Substitutions in a minibinder against a DUF4440 domain protein

The target is a DUF4440 domain-containing protein from Bacteroidota: MDKIKITRENVVEAENKLFSAQLVSDVDILNQLLHDDLVALAPTGQILTKEMDLYAHKAKTMIIEDASTEIDNIEIMGDTALSIVTMTAKGKMMGTPIEGKFRYLRVWKRFDDTLKVIGASFMQLLD

The starting minibinder is: MSKKLKQRIINIIKLAIKLTKAQLKVDLEKYAKKGDEEKIEEVKKFYGEQLDIQKKLLEEVLADD

A model of the two together, with the target as the first chain:
């Protein structure tokens, strides 16, 4: 990424890279894309950290078996961007099958010539 | 917890509340058009419970000094 500004294309590329890494549990790529101080809010109210997310992938306690995503919105605010993504997915969490439609909110921030997620939330959609 | 991290947590919860309220509105309008009263009540309950969790967490974080 050029270091001048965040562009919509930069955020789309980062979102696609994140999704691809999640699909195959590529912990090295996830480590690059997630800020060390990541704060993610789960629908249960639990605050999740980068370490917890990386461990879930490394230990295979979270497995995505089939998924597709759609980027619903991107809002750029200087060195930060907000993305809203809807994911339809099947997988397993702690060995338990999960399936549904989920909405992710991610806050991306530019650090030199790269983007990292500094904050996130996700929730299951009723439909 | 540092002041910077605490503020980040607060900001994320507020964004989650805003997004949940927006989704509630969209889904209510959808089922109001269809006249589906049973689904309207399901939508209110589903996202209302999410909002309750989010608002309680925000209260807890703000009180944590």
């Amino acid at each position: 990424m050029d270091k001048i500004k965040i562009t919509r294309e930069n955020v789309v590329e980062a979102e696609n890279k994140l999704f691809s890494a999640q699909l195959v549990s590529d912990v090295d790529i996830l480590n690059q894309l997630l800020h060390d101080d990541l704060v993610a809010l789960a629908p249960t109210g639990q605050i999740l950290t980068k370490e917890m997310d990386l461990y879930a992938h490394k230990a295979k306690t979270m497995i995505i078996e089939d998924a597709s995503t759609e980027i619903d919105n991107i809002e750029i605010m200087g060195d930060t961007a907000l993305s809203i993504v809807t994911m339809t997915a099947k997988g397993k969490m702690m060995g338990t099958p999960i399936e549904g439609k989920f909405r992710y909110l991610r806050v991306w921030k530019r650090f030199d010539d790269t983007l990292k997620v500094i904050g996130a939330s996700f929730m299951q959609l009723l439909d | 917890m540092s002041k910077k991290l605490k503020q980040r947590i607060i900001n994320i919860i507020k964004l989650a509340i805003k997004l949940t309220k927006a989704q509630l509105k969209v889904d209510l309008e959808k089922y109001a058009k269809k006249g589906d009263e049973e689904k309207i009540e399901e939508v209110k309950k589903f996202y209302g419970e999410q909002l309750d969790i989010q608002k309680k967490l925000l209260e807890e974080v703000l009180a944590d000094d």

The binder lays two helices across the target's strands. Helix 1 covers a largely hydrophobic surface that includes target Val39, Leu105, Ile118 and Met123. Helix 2 runs past target Gly45 and the tail from Gln124 to Asp127. All structures and binding outcomes here come from computation, not measurement. Each round changes one binder residue in the parent sequence, meaning the best design so far.

1. Ile53 to Val shortens a helix 2 residue that only grazes target Pro43, Thr44 and Gly45. The substitution is predicted to be harmless but brings no gain, so Ile stays. Valine sits just as loosely, and a few new contacts elsewhere make no evident difference.

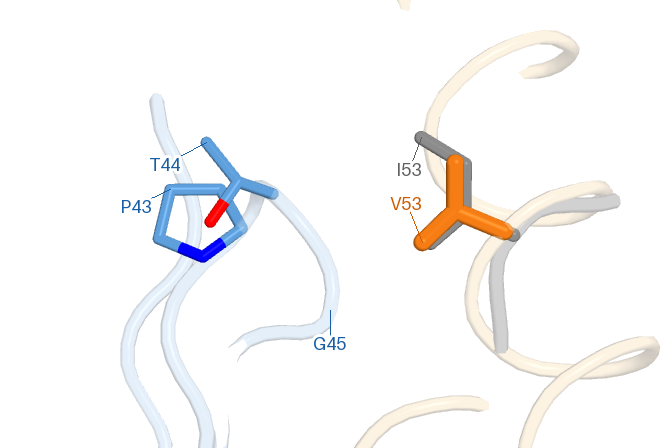
Ile53 to Val near target Pro43, Thr44 and Gly45, with the old side chain gray, the new one orange and target residues blue. In every panel, a dashed line is a polar contact in that particular model; the discussion ignores those that don't recur across predictions.

2. Phe46 to His replaces a helix 2 ring that rests on target Gln124, Leu125 and Leu126. The modelled interface improves, and this becomes the parent sequence. Histidine keeps the Leu126 contact and hydrogen-bonds to the Gln124 backbone, so a polar ring probably suits this edge of the site. Binder Leu19 and Gln23 gain contact with target Met123, while binder Tyr47 loses it and the salt bridge from binder Lys39 to target Asp127 drops out.

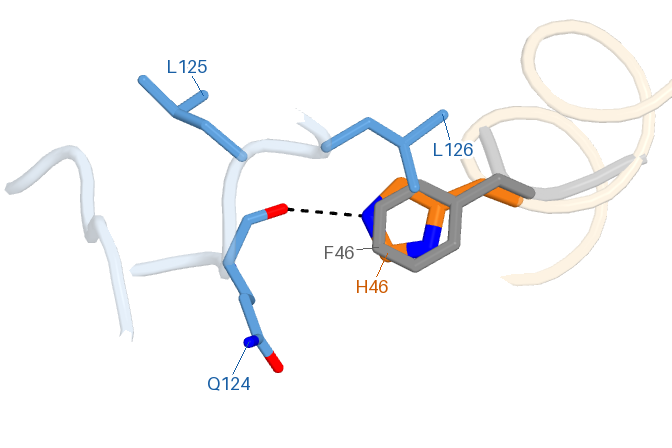
Phe46 to His beside target Gln124, Leu125 and Leu126.

3. Ala16 to Leu enlarges a helix 1 residue that hardly reaches target Leu41 and Ser121. The variant is predicted to bind much more weakly and is dropped. Leucine presses on Ser121, and binder Gln50 loses its hydrogen bond and packing with target Pro43. The extra bulk probably shifts how the helices sit.

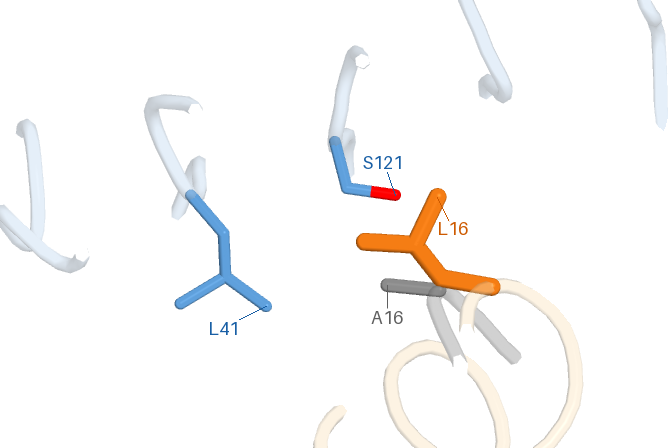
Ala16 to Leu with target Leu41 and Ser121.

4. Leu19 to Lys puts a charge on helix 1 where leucine lies against target Ile84, Leu105 and Met123. The modelled interface deteriorates sharply, so Leu stays. Lysine forms a salt bridge with target Glu75 and still touches Ile84 and Leu105, but gives up Met123. The ion pair apparently cannot repay the cost of a charge in this greasy patch.

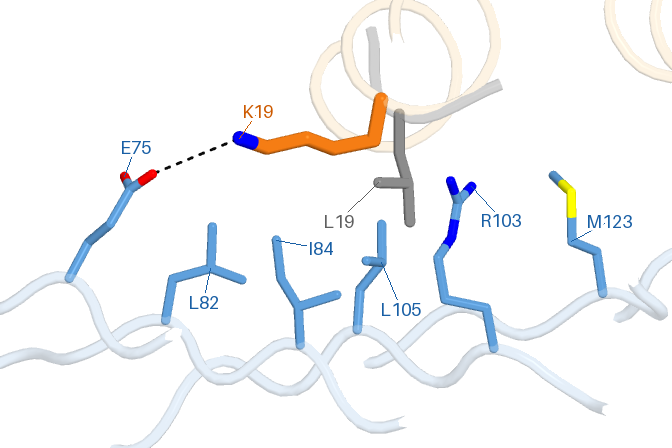
Leu19 to Lys among target Glu75, Ile84, Leu105 and Met123.

5. Ile53 to Val comes up again, now alongside His46, with the isoleucine still skimming target Pro43 to Gly45. This time it is inferior by the score and is discarded. Valine's contacts are just as faint, though binder Thr20 loses target Met123. Nothing local explains the difference from round 1.

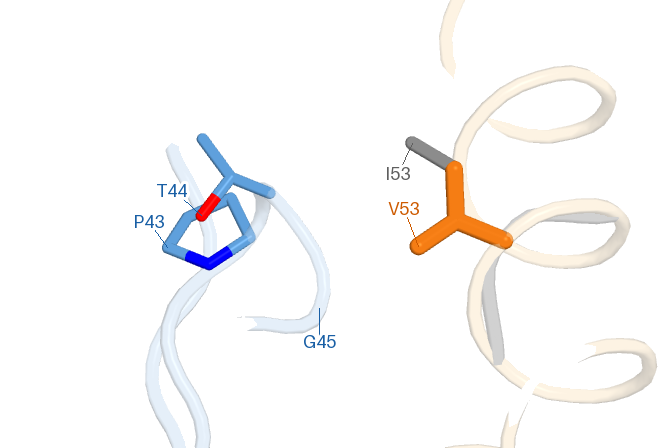
Ile53 to Val next to target Pro43, Thr44 and Gly45.

6. Leu5 to Arg changes a residue early in helix 1 that, in this parent sequence, only brushes target Asp37 and Val39. The result is expected to be a stronger binder, and Arg5 is carried forward with His46. Arginine packs against Val39 and hydrogen-bonds to the Asp37 backbone, while binder Tyr47 regains target Met123. Its long stem and polar tip probably suit this rim of the site.

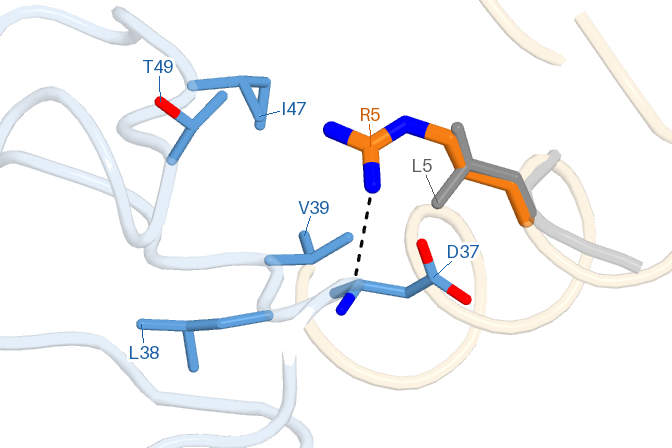
Leu5 to Arg near target Asp37, Leu38 and Val39.

7. Val61 to Thr adds a hydroxyl late in helix 2, where valine has no lasting contact with the target. Predicted binding is about the same, and Val stays. Threonine also stays clear of the target. Binder Arg5 loses its hydrogen bond to target Asp37, so that bond alone may not explain round 6.

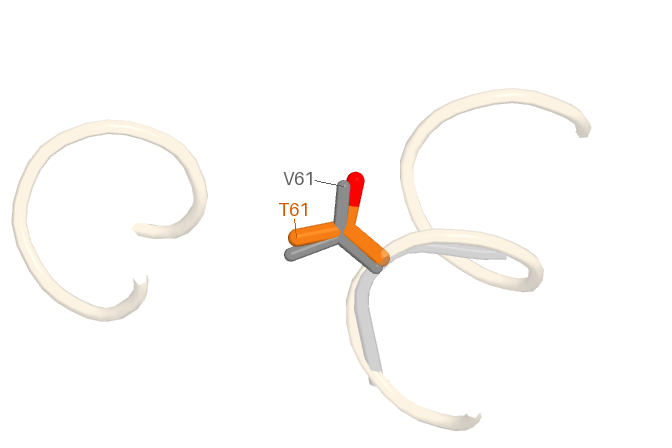
Val61 to Thr, with no target residue close enough to be drawn.

8. Val43 to Ala trims a helix 2 side chain that leans on target Leu126. This is predicted to be harmless, though the parent sequence stands. Alanine scarcely reaches Leu126, perhaps tolerably because other binder residues also flank it.

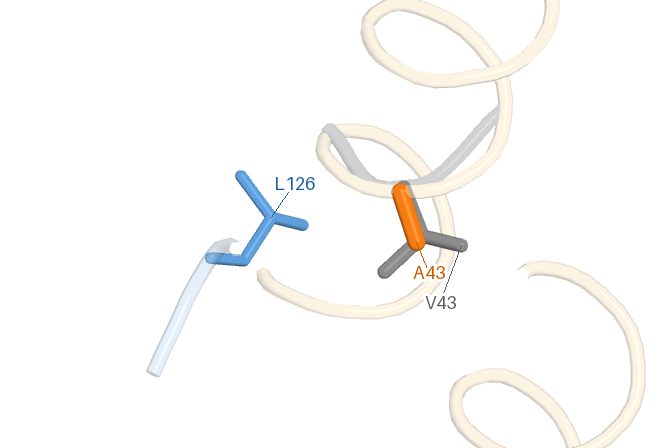
Val43 to Ala beside target Leu126.

9. Arg5 to Val swaps out the side chain that bonds to the target's Asp37 backbone and lies on Val39. The variant is predicted to bind more weakly, so Arg remains. Valine cannot make the bond and hardly meets Val39, and binder Tyr47 loses target Met123. Like leucine, it probably lacks the reach and polarity useful here.

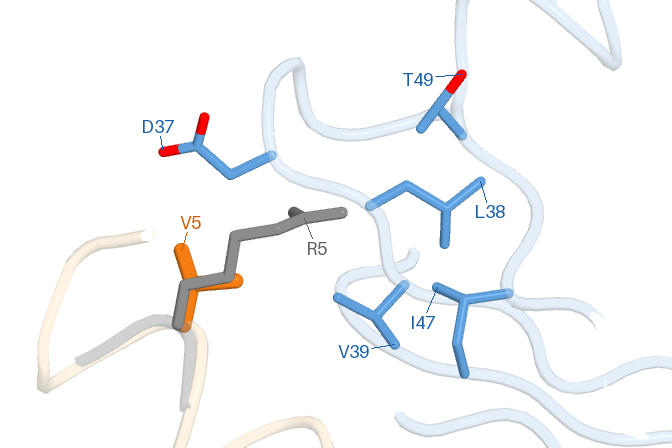
Arg5 to Val near target Asp37, Leu38 and Val39.

10. Leu57 to Ala shrinks the helix 2 residue covering target Gly45. By the score the two are level, and Leu is retained. Alanine nearly loses Gly45, and binder Leu19 loses target Met123. New packing by binder Ile9, Ile13 and Ile53, on target Ile47, Leu41 and Thr44 respectively, may compensate.

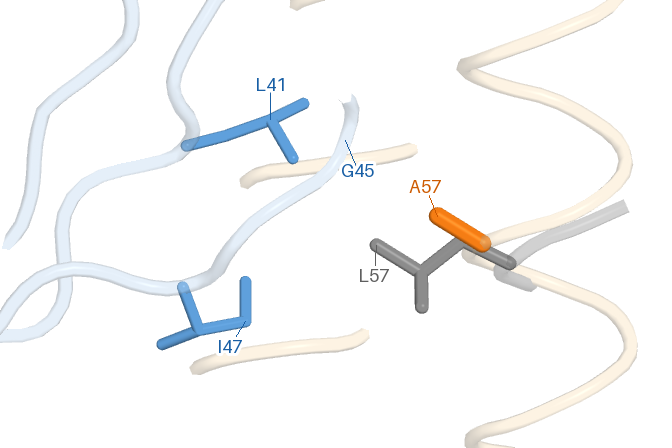
Leu57 to Ala with target Leu41, Gly45 and Ile47.

11. Leu15 to Arg alters a helix 1 residue nestled against target Leu105. The substitution is predicted to be harmful and is rejected. Arginine packs on target Leu82 instead and finds no polar partner, while binder Tyr47 loses target Met123. A charge again seems ill suited to this hydrophobic surface.

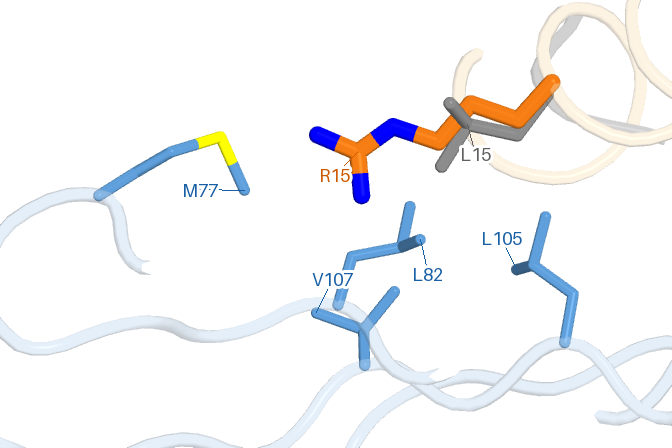
Leu15 to Arg among target Met77, Leu82, Leu105 and Val107.

12. Arg8 to Lys keeps the charge on a helix 1 residue that bonds to the target's Asp37 backbone and packs on Val39 and Ile118. The modelled interface holds steady, and Arg stays. Lysine preserves the Asp37 and Val39 contacts and trades packing on Ile118 for a bond to its backbone, although binder Arg5 loses its Asp37 bond. Either long, basic side chain appears to serve.

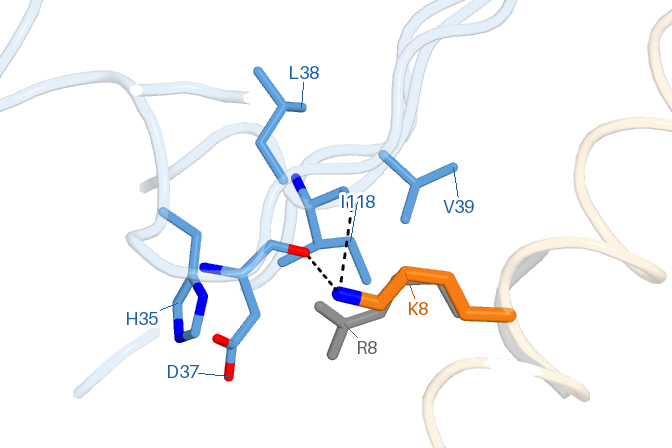
Arg8 to Lys with target Asp37, Val39 and Ile118.

13. Ala16 to Leu returns with Arg5 in place, the alanine lightly touching target Leu41, Leu105 and Ser121. The variant is expected to be a far weaker binder and is set aside. Leucine again meets Ser121, binder Gln50 again lets go of target Pro43, and binder Tyr47 loses target Met123. New packing by binder Ile9 and Ile12 does not offset the apparent crowding.

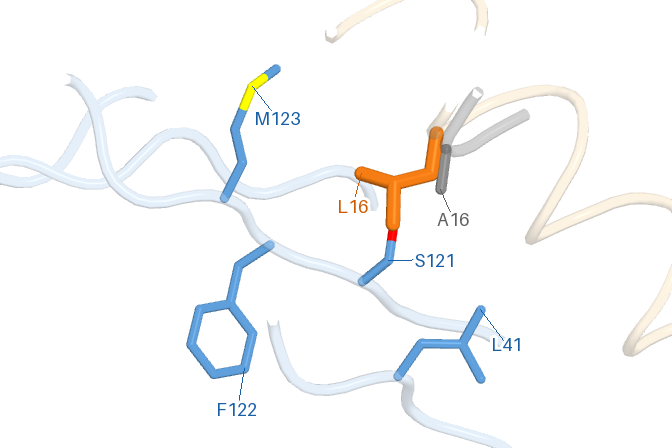
Ala16 to Leu with target Leu41, Ser121, Phe122 and Met123.

14. Tyr31 to Arg replaces a helix 1 residue that hydrogen-bonds to target Asp127. Predicted binding hardly moves, so Tyr is kept. Despite its complementary charge, arginine forms no salt bridge and only skirts target Leu126 and Asp127. The original bond probably contributes little.

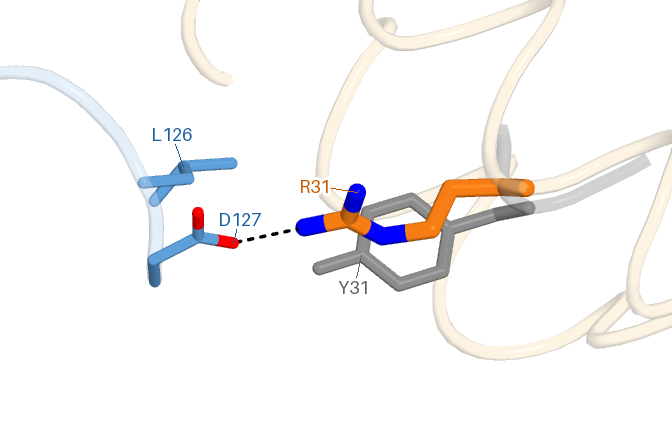
Tyr31 to Arg near target Leu126 and Asp127.

15. Ile9 to Trp puts a large ring on helix 1 where isoleucine rests on target Val39. It is far inferior by the score, and Ile stays. Tryptophan spreads over target Val39, Ala40 and Ile47, and some packing appears elsewhere. However, binder Thr20 and Tyr47 lose target Met123, and binder Gln50 loses its bond to target Pro43. The ring probably levers the binder out of position.

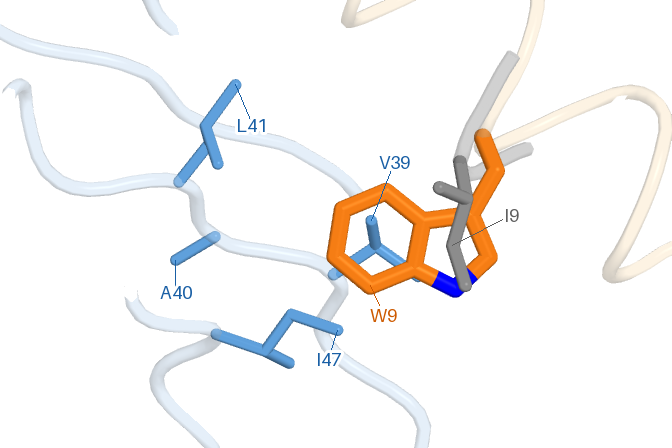
Ile9 to Trp against target Val39, Ala40, Leu41 and Ile47.

16. Hist46 to Gln exchanges the ring that bonds to the target's Gln124 backbone and packs on Gln124 and Leu126. The modelled interface deteriorates, so His remains. Glutamine keeps the bond and the Leu126 contact but no longer packs on Gln124, and binder Leu19 and Gln23 lose target Met123. Histidine likely beats both Phe and Gln by combining a ring with a hydrogen bond.

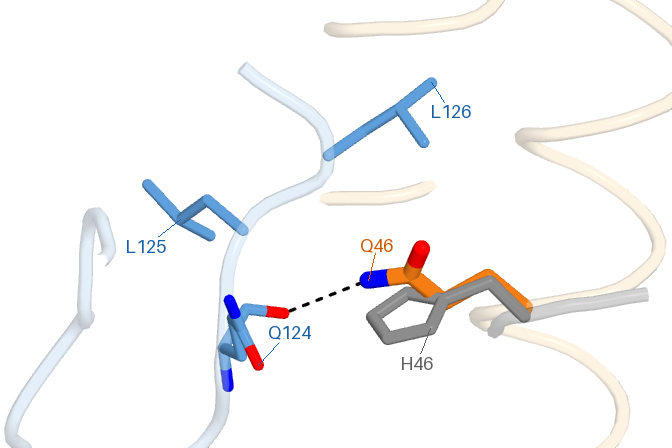
His46 to Gln beside target Gln124, Leu125 and Leu126.

17. Ala16 to Val adds a branched side chain where alanine just grazes target Leu41, Leu105 and Ser121. It is predicted to bind more weakly, though less drastically than with leucine, and Ala stays. Valine packs on Leu41, but binder Leu15 loses target Leu105, and binder Leu19 and Gln23 lose target Met123. Even this modest enlargement seems to disturb helix 1.

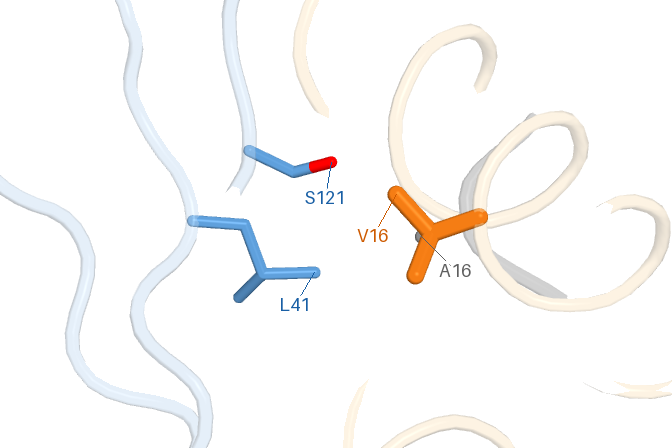
Ala16 to Val with target Leu41 and Ser121.

The best design is the round 6 sequence, carrying Leu5 to Arg and Phe46 to His. It has a confidently modelled interface and is predicted to bind much more tightly than the start: MSKKRKQRIINIIKLAIKLTKAQLKVDLEKYAKKGDEEKIEEVKKHYGEQLDIQKKLLEEVLADD

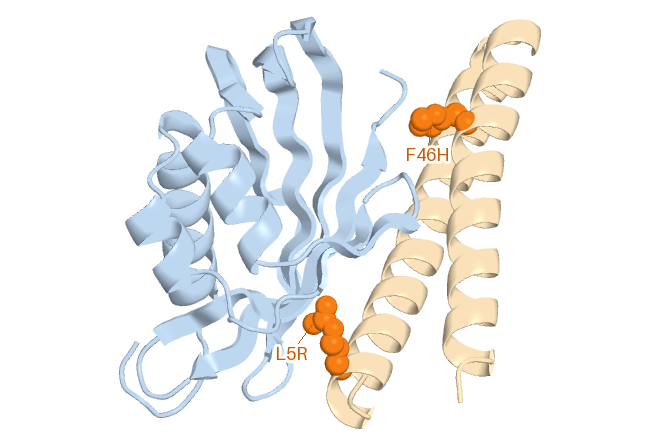
The final complex, with the target pale blue, the binder pale orange and the side chains that differ from the start as orange spheres.

For this target, the predictions favor a hydrophobic, close-fitting middle with polar edges. Binder positions 15 and 19 do best with leucine against the patch around target Leu105 and Met123. Position 16 favors a small alanine, and position 9 favors isoleucine over a bulky ring. At one edge, Arg5 and either Arg or Lys at position 8 suit target Val39 and the Asp37 backbone. At the other, His46 supplies both packing and a backbone hydrogen bond at target Gln124.

Binder positions 31, 43, 57 and 61 tolerate the substitutions tried, while Ile53 is the safer choice over Val. The things to avoid are positive charge at 15 or 19 and added bulk at 9 or 16, even when they create new local contacts.